# Substitutions in a nanobody directed at a Paraburkholderia carrier domain

The target is a carrier domain-containing protein from Paraburkholderia, and the sequence used here may be one domain of it. The site is largely helical and combines exposed aliphatic side chains with serines and several acidic residues.

Target sequence: MTDFAVSIPVFTEQKGKRHTMRERIIKIIWSAIDRENDLRDTPIDVSAGEDTQLYGLNGQVDSLGLVSLVVEVESEIERKLGASVTLVSDRAMSARRSPFATIASLADYALSLTSEVTGV

Starting nanobody (VHH) sequence: QVQLVESGGGLVQAGGSLRLSCAASGYTSSILVTGWYRQAPGKERELVAGILSKGSFTYYADSVKGRFTISRDNAKNTVYLQMNSLKPEDTAVYYCAAYSYSGTLSLYWGQGTQVTVSS

Predicted complex (target, then binder):
């Protein structure tokens, strides 16, 4: 027997008003993309939601656009969440499994670094 | 406000070299990243090389790796593209571009400089 029944997410309907750190980071990324789109001839298509392709195979931004987007995300994380994180690094930019491939992977990467530096 | 001015384009024989310069003026402390794009007739503009204003990261398109070197001189607010072993396929208008952020994200472009590589 397992206690799986007591973990049912049925209780999230009304009480889900708190935004998780990941949800806050996703909103930061959405806002950064929205601002980047004001500058682009061809906007980044976000219809795939978190699966939106950003960088790499089928990516919608080149390395320059990616860096500008990610640095803006770094800045907003510091301003809104109080965490000083560096997402653009030689290691991250050279990684075989790029953390910048999708909105989801960028959010998870940013969350991991933000969680390391925050106590709350 | 940032202004970007390119120089150093011209006509060169295949195998030759050119050095492009991108001089930035205005509110240059807000520049995050600078890159060189190129556009040949009938082709889409492509990023050739990029460099962060801080740190050591650089980017190169596969077609230019080992031949082109991007560098910066922060005291002069200038980014350079050293182009060696030039090929006719490198013929294009080369544009400097920079992203800047100071509460607002802005993209600035230079006027472009023609590079023509003759065979």
């Amino acid at each position: 027997m397992t206690d799986f029944a007591v973990s049912i997410p049925v209780f999230t309907e009304q009480k889900g008003k708190r935004h998780t750190m990941r949800e806050r980071i996703i909103k930061i990324i959405w806002s950064a993309i929205d601002r980047e789109n004001d500058l682009r001839d061809t906007p980044i298509d976000v219809s795939a939601g978190e699966d939106t392709q950003l960088y790499g195979l089928n990516g919608q931004v080149d390395s320059l656009g990616l860096v500008s987007l990610v640095v803006e995300v770094e800045s907003e994380i510091e301003r809104k969440l109080g965490a000083s994180v560096t997402l653009v690094s030689d290691r991250a930019m050279s990684a075989r499994r790029s953390p910048f491939a999708t909105i989801a992977s960028l959010a998870d990467y940013a969350l991991s670094l933000t969680s390391e530096v925050t106590g709350v | 406000q940032v202004q970007l001015v390119e120089s150093g384009g011209g006509l060169v024989q295949a195998g030759g070299s050119l050095r492009l310069s991108c001089a930035a003026s205005g509110y240059t402390s807000s520049i995050l990243v600078t890159g060189w794009y190129r556009q040949a007739p009938g082709k889409e503009r492509e990023l050739v090389a990029g460099i962060l204003s801080k740190g050591s990261f650089t980017y190169y398109a596969d077609s230019v790796k080992g031949r082109f070197t991007i560098s910066r001189d922060n005291a002069k607010n200038t980014v350079y593209l050293q182009m060696n072993s030039l090929k006719p396929e490198d013929t294009a208008v080369y544009y400097c571009a920079a992203y800047s952020y100071s509460g607002t994200l802005s993209l600035y472009w230079g006027q472009g400089t023609q590079v023509t590589v003759s065979s």

Numbering is sequential along each chain and follows no antibody scheme. All structures and outcomes are computed rather than measured, with binding predicted from a model's assessment of the interface.

In the starting complex, the binder's CDR1 lies against target Leu64, Val67 and Val71, while its framework residues Tyr37 and Leu47 meet target Asp62 and Leu64. CDR2 reaches target Asp90 and Met93, and CDR3 spans the surface from target Glu36 to Glu76. Each trial makes a substitution in the reference, the best design so far, and is judged against it.

## Trial 1: F57N

F57N, in CDR2, ranks worse than the starting design. Binder Phe57 packs against target Met93 and forms a backbone hydrogen bond with Asp90, whereas asparagine only grazes target Val88 and Asp90. A small amide is probably a poor substitute for an aromatic ring beside methionine.

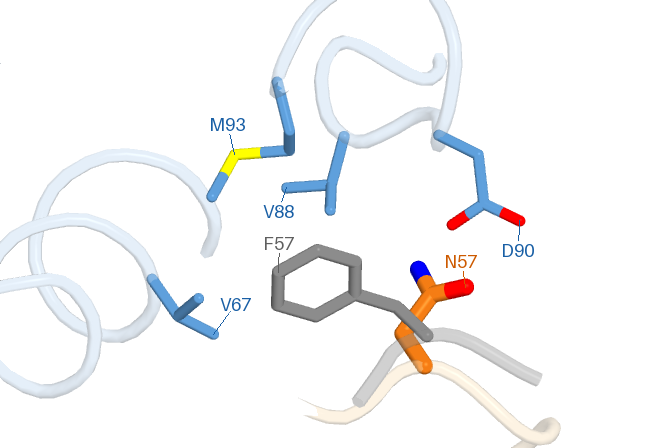
F57N is shown with the old side chain in gray, the new one in orange, and target Val67, Val88, Asp90 and Met93 in blue. Each close-up shows one of several predicted models, with close polar atoms joined by dashes; the text follows the consensus of the predictions, so the two can differ.

## Trial 2: G35A

The CDR1 substitution G35A is predicted to impair binding severely. Binder Gly35 makes only marginal contact with target Leu64, and the alanine variant cannot be placed on the target with confidence. The absence of a side chain may leave room that the leucine needs.

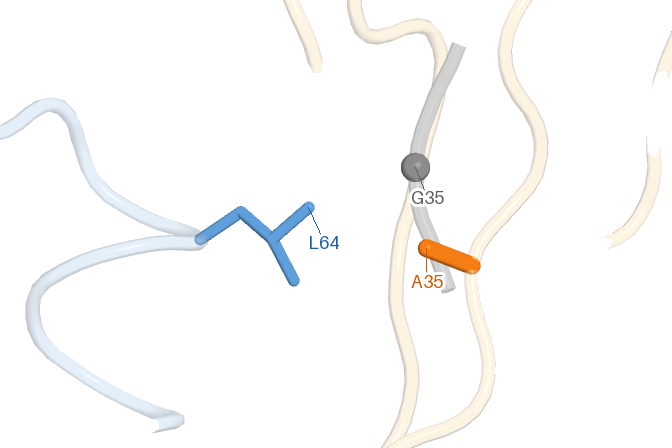
G35A is shown beside target Leu64.

## Trial 3: Y101N

Y101N, in CDR3, leaves the ranking essentially unchanged and is not carried forward. Binder Tyr101 rests on target Glu72 and Ser75 and hydrogen-bonds to Glu76, while asparagine merely brushes Glu72. The tyrosine's contacts therefore seem to contribute little in this design.

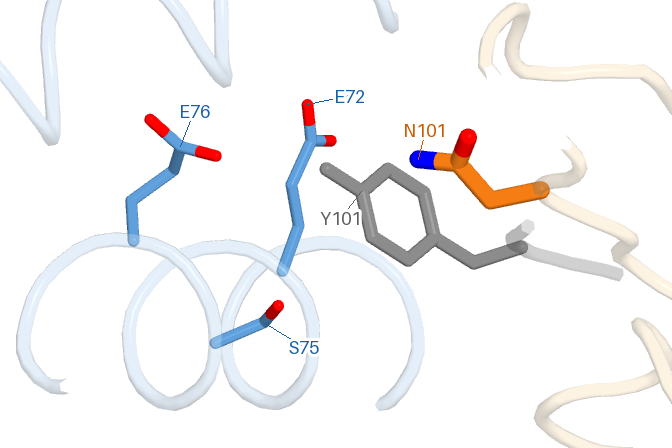
Y101N is shown with target Glu72, Ser75 and Glu76.

## Trial 4: Y99H

With Y99H in CDR3, the design ranks far worse. Binder Tyr99 hydrogen-bonds to target Glu36 and also lies against Leu39, Leu64, Gly65 and Ser68. Histidine gives no reliable binding mode, perhaps because its shorter, mostly neutral side chain cannot span the same residues.

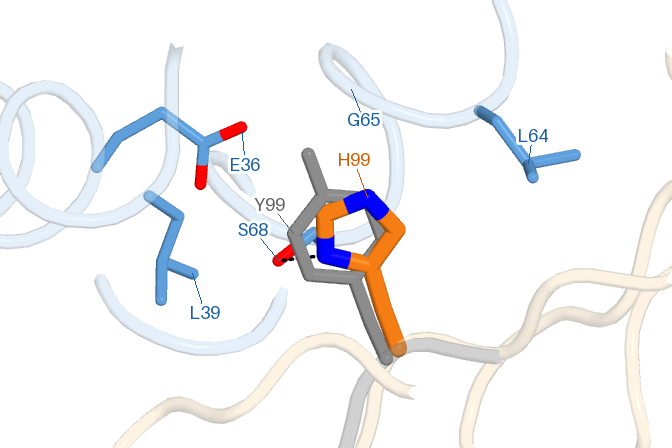
Y99H appears among target Glu36, Leu39, Leu64, Gly65 and Ser68.

## Trial 5: S106L

S106L, also in CDR3, is predicted to impair binding. Serine and leucine both make only glancing contact with target Leu39, so the contacts do not explain the loss.

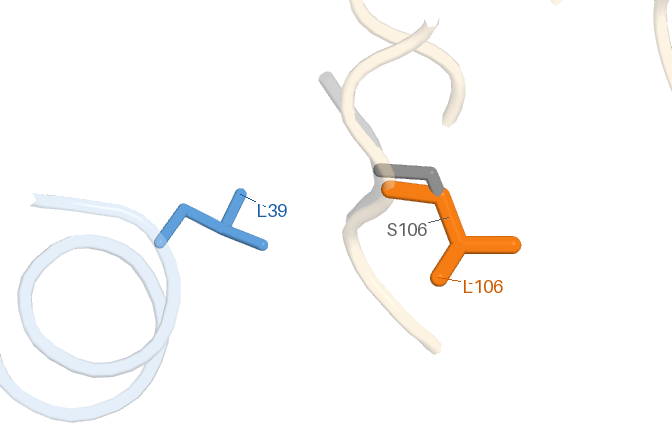
S106L is shown with target Leu39.

## Trial 6: L107Y

A far worse ranking follows from L107Y at the next CDR3 position. Binder Leu107 sits just within reach of target Leu39, and with tyrosine the complex is no longer confidently modelled. The larger ring may be hard to accommodate, although so light an initial contact offers little evidence.

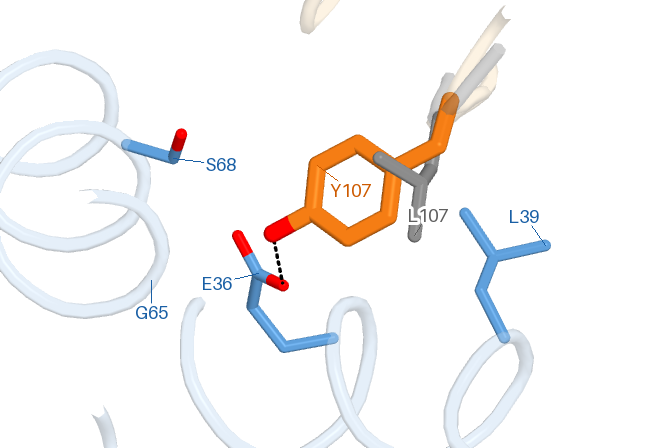
L107Y is drawn with target Glu36, Leu39, Gly65 and Ser68.

## Trial 7: G35W

G35W ranks far worse than the reference. The largest side chain replaces a CDR1 glycine that scarcely meets target Leu64, and no dependable pose results. Since alanine fares similarly, this position probably lacks space for a side chain or depends on glycine's backbone freedom.

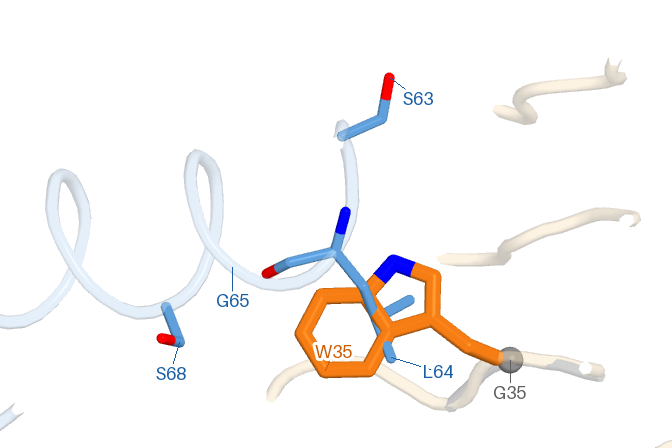
The G35W variant is laid onto the earlier design's pose, with target Ser63, Leu64, Gly65 and Ser68.

## Trial 8: L105A

Shortening a CDR3 side chain through L105A is predicted to impair binding greatly. Binder Leu105 packs against target Glu36 and Leu39, whereas the alanine variant has no confident placement. A methyl group presumably covers too little of this helical surface to support the loop.

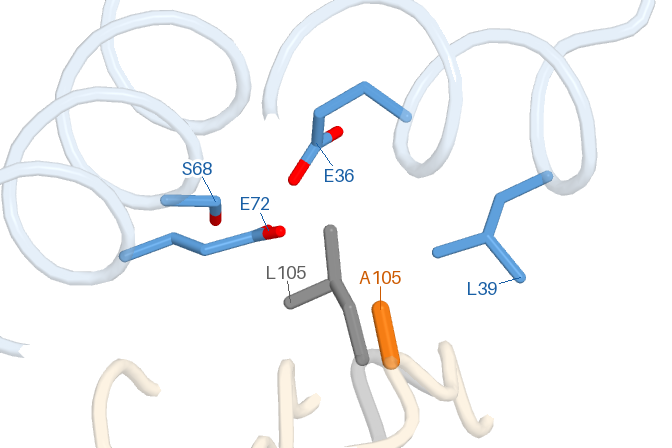
L105A is shown with target Glu36, Leu39, Ser68 and Glu72.

## Trial 9: V33A

V33A, in CDR1, ranks far worse, and the starting design remains the reference. Binder Val33 contacts target Leu64 and Val67, but alanine yields no trustworthy pose. Removing two methyl groups probably leaves this hydrophobic patch poorly covered.

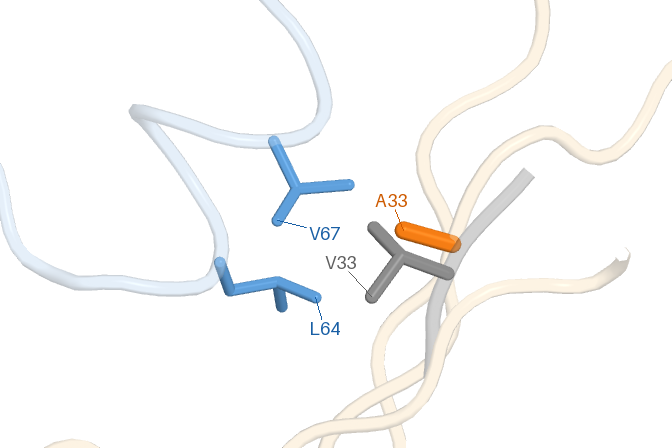
V33A appears beside target Leu64 and Val67.

## Trial 10: Y99R

Y99R ranks far better and becomes the reference. The tyrosine's hydrogen bond to target Glu36 gives way to a salt bridge. Arginine keeps the packing against target Leu64 and Ser68 and adds a hydrogen bond to Ser68, while giving up Leu39 and Gly65. Its long aliphatic stem and charged tip appear well suited to a place where nonpolar surface adjoins a carboxylate.

Other contacts adjust as well. Binder Ser56 gains a backbone hydrogen bond to target Asp90. Binder Tyr101 exchanges its hydrogen bond to target Glu76 for one to Ser75 and gains packing against Val71, while binder Leu105 loses its packing against target Leu39.

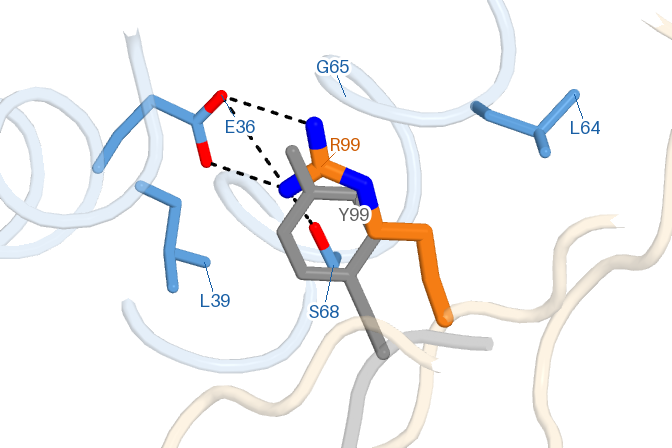
Y99R is drawn with target Glu36, Leu39, Leu64, Gly65 and Ser68.

## Trial 11: V33I

V33I is predicted to improve binding, making V33I+Y99R the reference. Isoleucine preserves valine's contacts with target Leu64 and Val67 and extends to Ser63. The extra carbon probably fills the space more completely while retaining a β-branched, nonpolar shape.

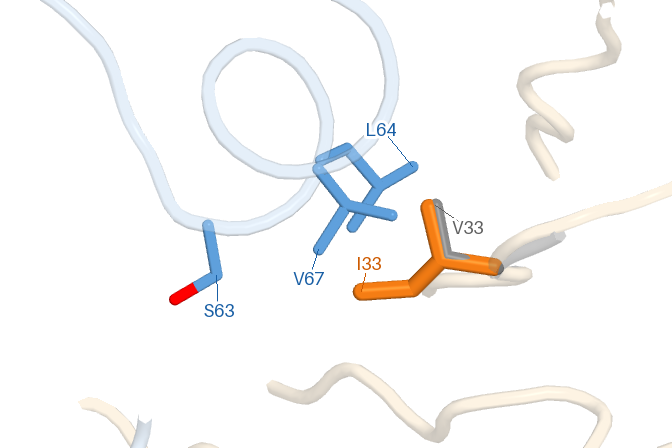
V33I is shown with target Ser63, Leu64 and Val67.

## Trial 12: R99Y

The reversion R99Y, made with binder Ile33 in place, ranks far worse. Tyrosine recovers its earlier contacts, including the hydrogen bond to target Glu36, but forfeits the salt bridge and the hydrogen bond to target Ser68. Binder Leu105 regains target Leu39, yet binder Leu32 loses target Val67 and Ser68, and binder Ile33 loses target Ser63. Arginine is thus favored with either valine or isoleucine at position 33, even though tyrosine touches more of the target.

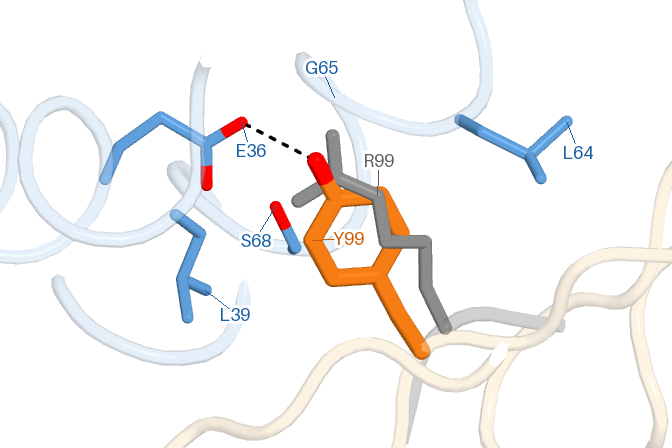
R99Y appears among target Glu36, Leu39, Leu64, Gly65 and Ser68.

## Trial 13: F57L

F57L is predicted to impair binding sharply. Phenylalanine's backbone hydrogen bond to target Asp90 and its packing against Met93 both dwindle to faint contacts. Binder Leu32, Ile33 and Leu52 also lose their packing against target Val67, Ser63 and Val88, respectively. Taken with F57N, this suggests that the ring's size and shape matter and that hydrophobicity alone is insufficient.

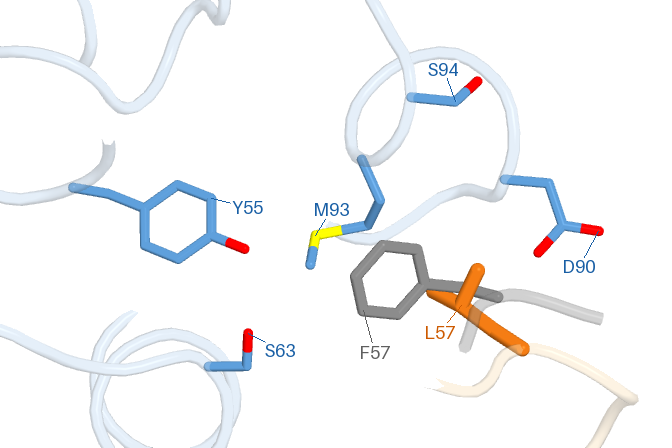
F57L is shown with target Tyr55, Ser63, Asp90, Met93 and Ser94.

## Trial 14: G50I

With G50I in CDR2, the design ranks far worse. Binder Gly50 only skims target Leu64, whereas isoleucine packs against Leu64 and Val67, and the pose shifts. Binder Ile33, Leu52 and Phe57 gain contacts with target Ser68, Val71 and Val67, respectively, but binder Leu32 loses target Val67 and Ser68, and binder Ile33 loses target Ser63. The added bulk seems to displace the nanobody from a more favorable position, at a cost the new contacts do not repay.

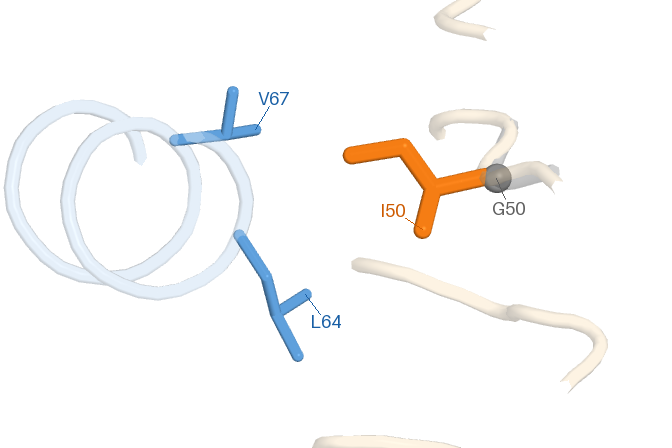
G50I is shown with target Leu64 and Val67, with the old binder laid onto the new pose.

## Trial 15: R99E

The charge reversal R99E is predicted to impair binding severely. Glutamate still packs against target Leu64 but has neither the salt bridge to Glu36 nor the contacts with Ser68. Among the accompanying changes, binder Leu52 and Tyr59 lose target Val67 and Ser63, respectively. Repulsion from target Glu36 probably compounds the loss of arginine's polar interactions.

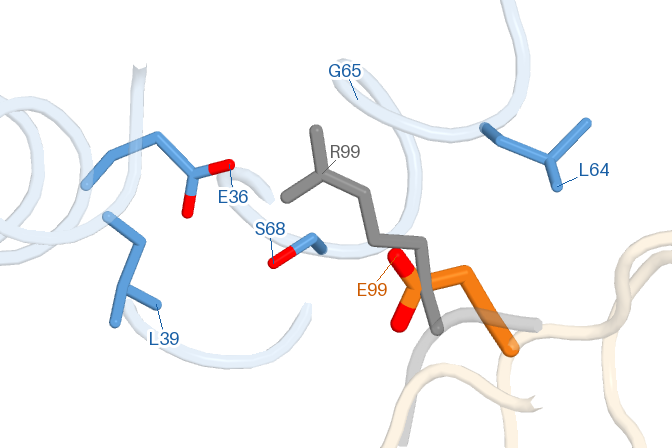
R99E is drawn with target Glu36, Leu39, Leu64, Gly65 and Ser68.

## Trial 16: I33S

I33S ranks far worse. Where isoleucine covers target Ser63, Leu64 and Val67, serine hardly reaches Leu64. Binder Tyr37 and Leu52 also lose packing against target Asp62 and Val88, respectively. As with alanine, a small side chain appears unable to fill this hydrophobic position.

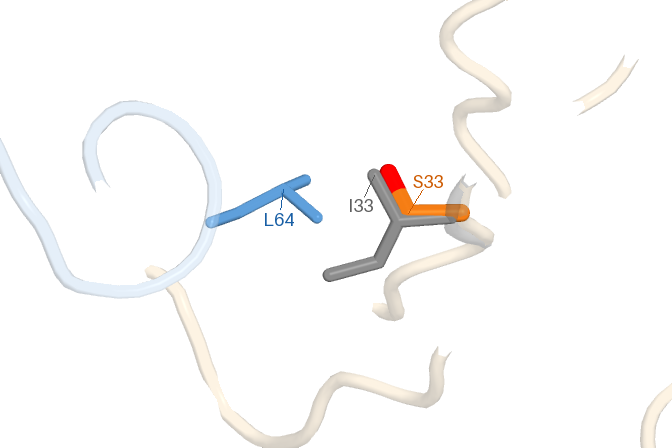
I33S is shown beside target Leu64, with the old binder laid onto the new pose.

## Trial 17: G55T

G55T, in CDR2, is predicted to impair binding greatly. Threonine turns glycine's slight contact with target Asp90 into a hydrogen bond, while binder Leu105 loses its packing against target Glu36. These changes do not readily explain so large a loss. One possibility is that the loop needs a backbone conformation accessible mainly to glycine.

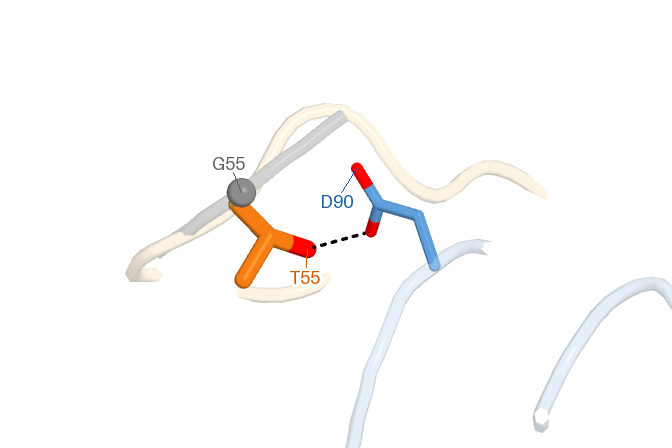
G55T appears beside target Asp90.

## Trial 18: T34V

T34V, in CDR1, ranks about level with the reference and is not retained. Threonine and valine are similar in shape, and either residue only brushes target Leu64. The hydroxyl group seems to matter little to the interface.

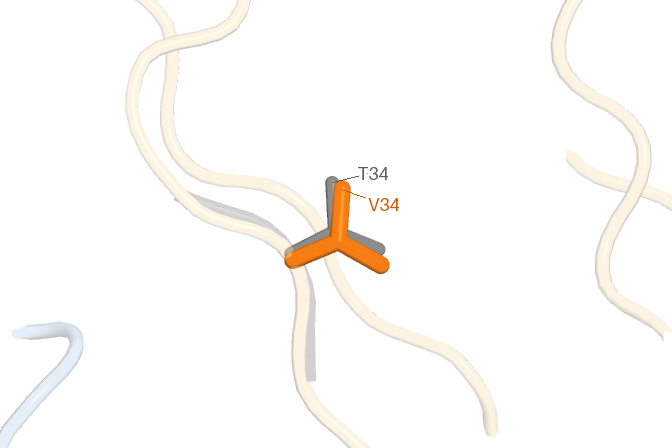
T34V is shown with no target residue close enough to be drawn.

## Trial 19: L32F

The CDR1 substitution L32F ranks far worse. Phenylalanine meets the same target residues as leucine, namely Val67, Ser68 and Val71. Binder Leu47 gains contact with target Ser63 as binder Ile33 loses it, and binder Leu105 loses target Arg35 and Glu36. The larger, rigid ring may keep its own contacts at the expense of the fit elsewhere.

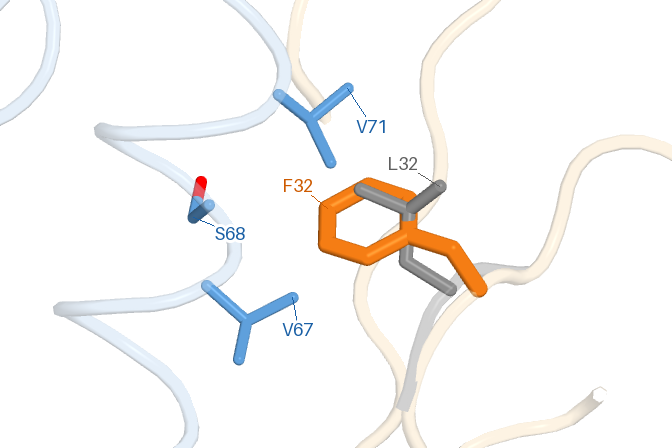
L32F is shown with target Val67, Ser68 and Val71.

## The final design: V33I+Y99R

The best design overall is V33I+Y99R. It ranks far better than the starting nanobody, and its interface is predicted with confidence.

Final sequence: QVQLVESGGGLVQAGGSLRLSCAASGYTSSILITGWYRQAPGKERELVAGILSKGSFTYYADSVKGRFTISRDNAKNTVYLQMNSLKPEDTAVYYCAARSYSGTLSLYWGQGTQVTVSS

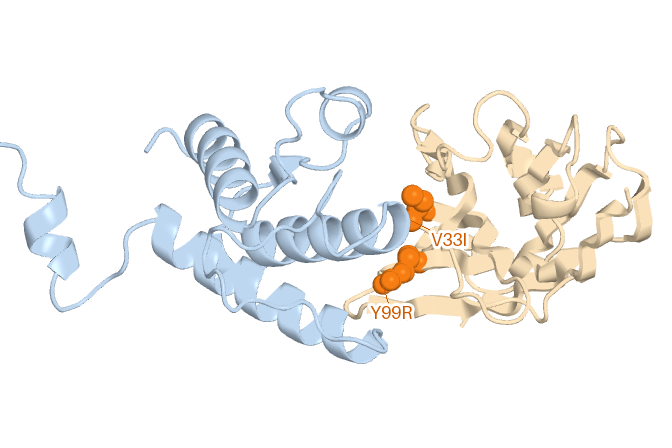
The whole final complex is shown with the target in pale blue, the binder in pale orange, and the side chains changed by V33I+Y99R as orange spheres.

## What the target favors in a binder

The predictions favor closely fitted aliphatic packing over target Leu64, Val67 and Val71, together with a positive charge directed at target Glu36. Arginine at binder position 99 supplies that charge, also hydrogen-bonds to target Ser68, and gives the largest predicted gain. At binder position 33, isoleucine is preferred to valine. Leucine is preferred to phenylalanine at position 32 and to alanine at position 105, while position 57 favors phenylalanine against target Met93.

Binder Tyr37 and Ser56 provide modelled hydrogen bonds to target Asp62 and Asp90, respectively, and binder Leu47, Leu52 and Tyr59 add packing, but no trial tests these residues. Binder positions 34 and 101 each tolerate the one substitution tried.

The predictions disfavor tyrosine, histidine or glutamate at binder position 99, small side chains at 33 and 105, and loss of the ring at 57. They also disfavor the larger residues tried at 106 and 107, and every replacement tried for binder Gly35, Gly50 and Gly55. These glycines are best kept, since even the replacements that add contacts are predicted to impair binding.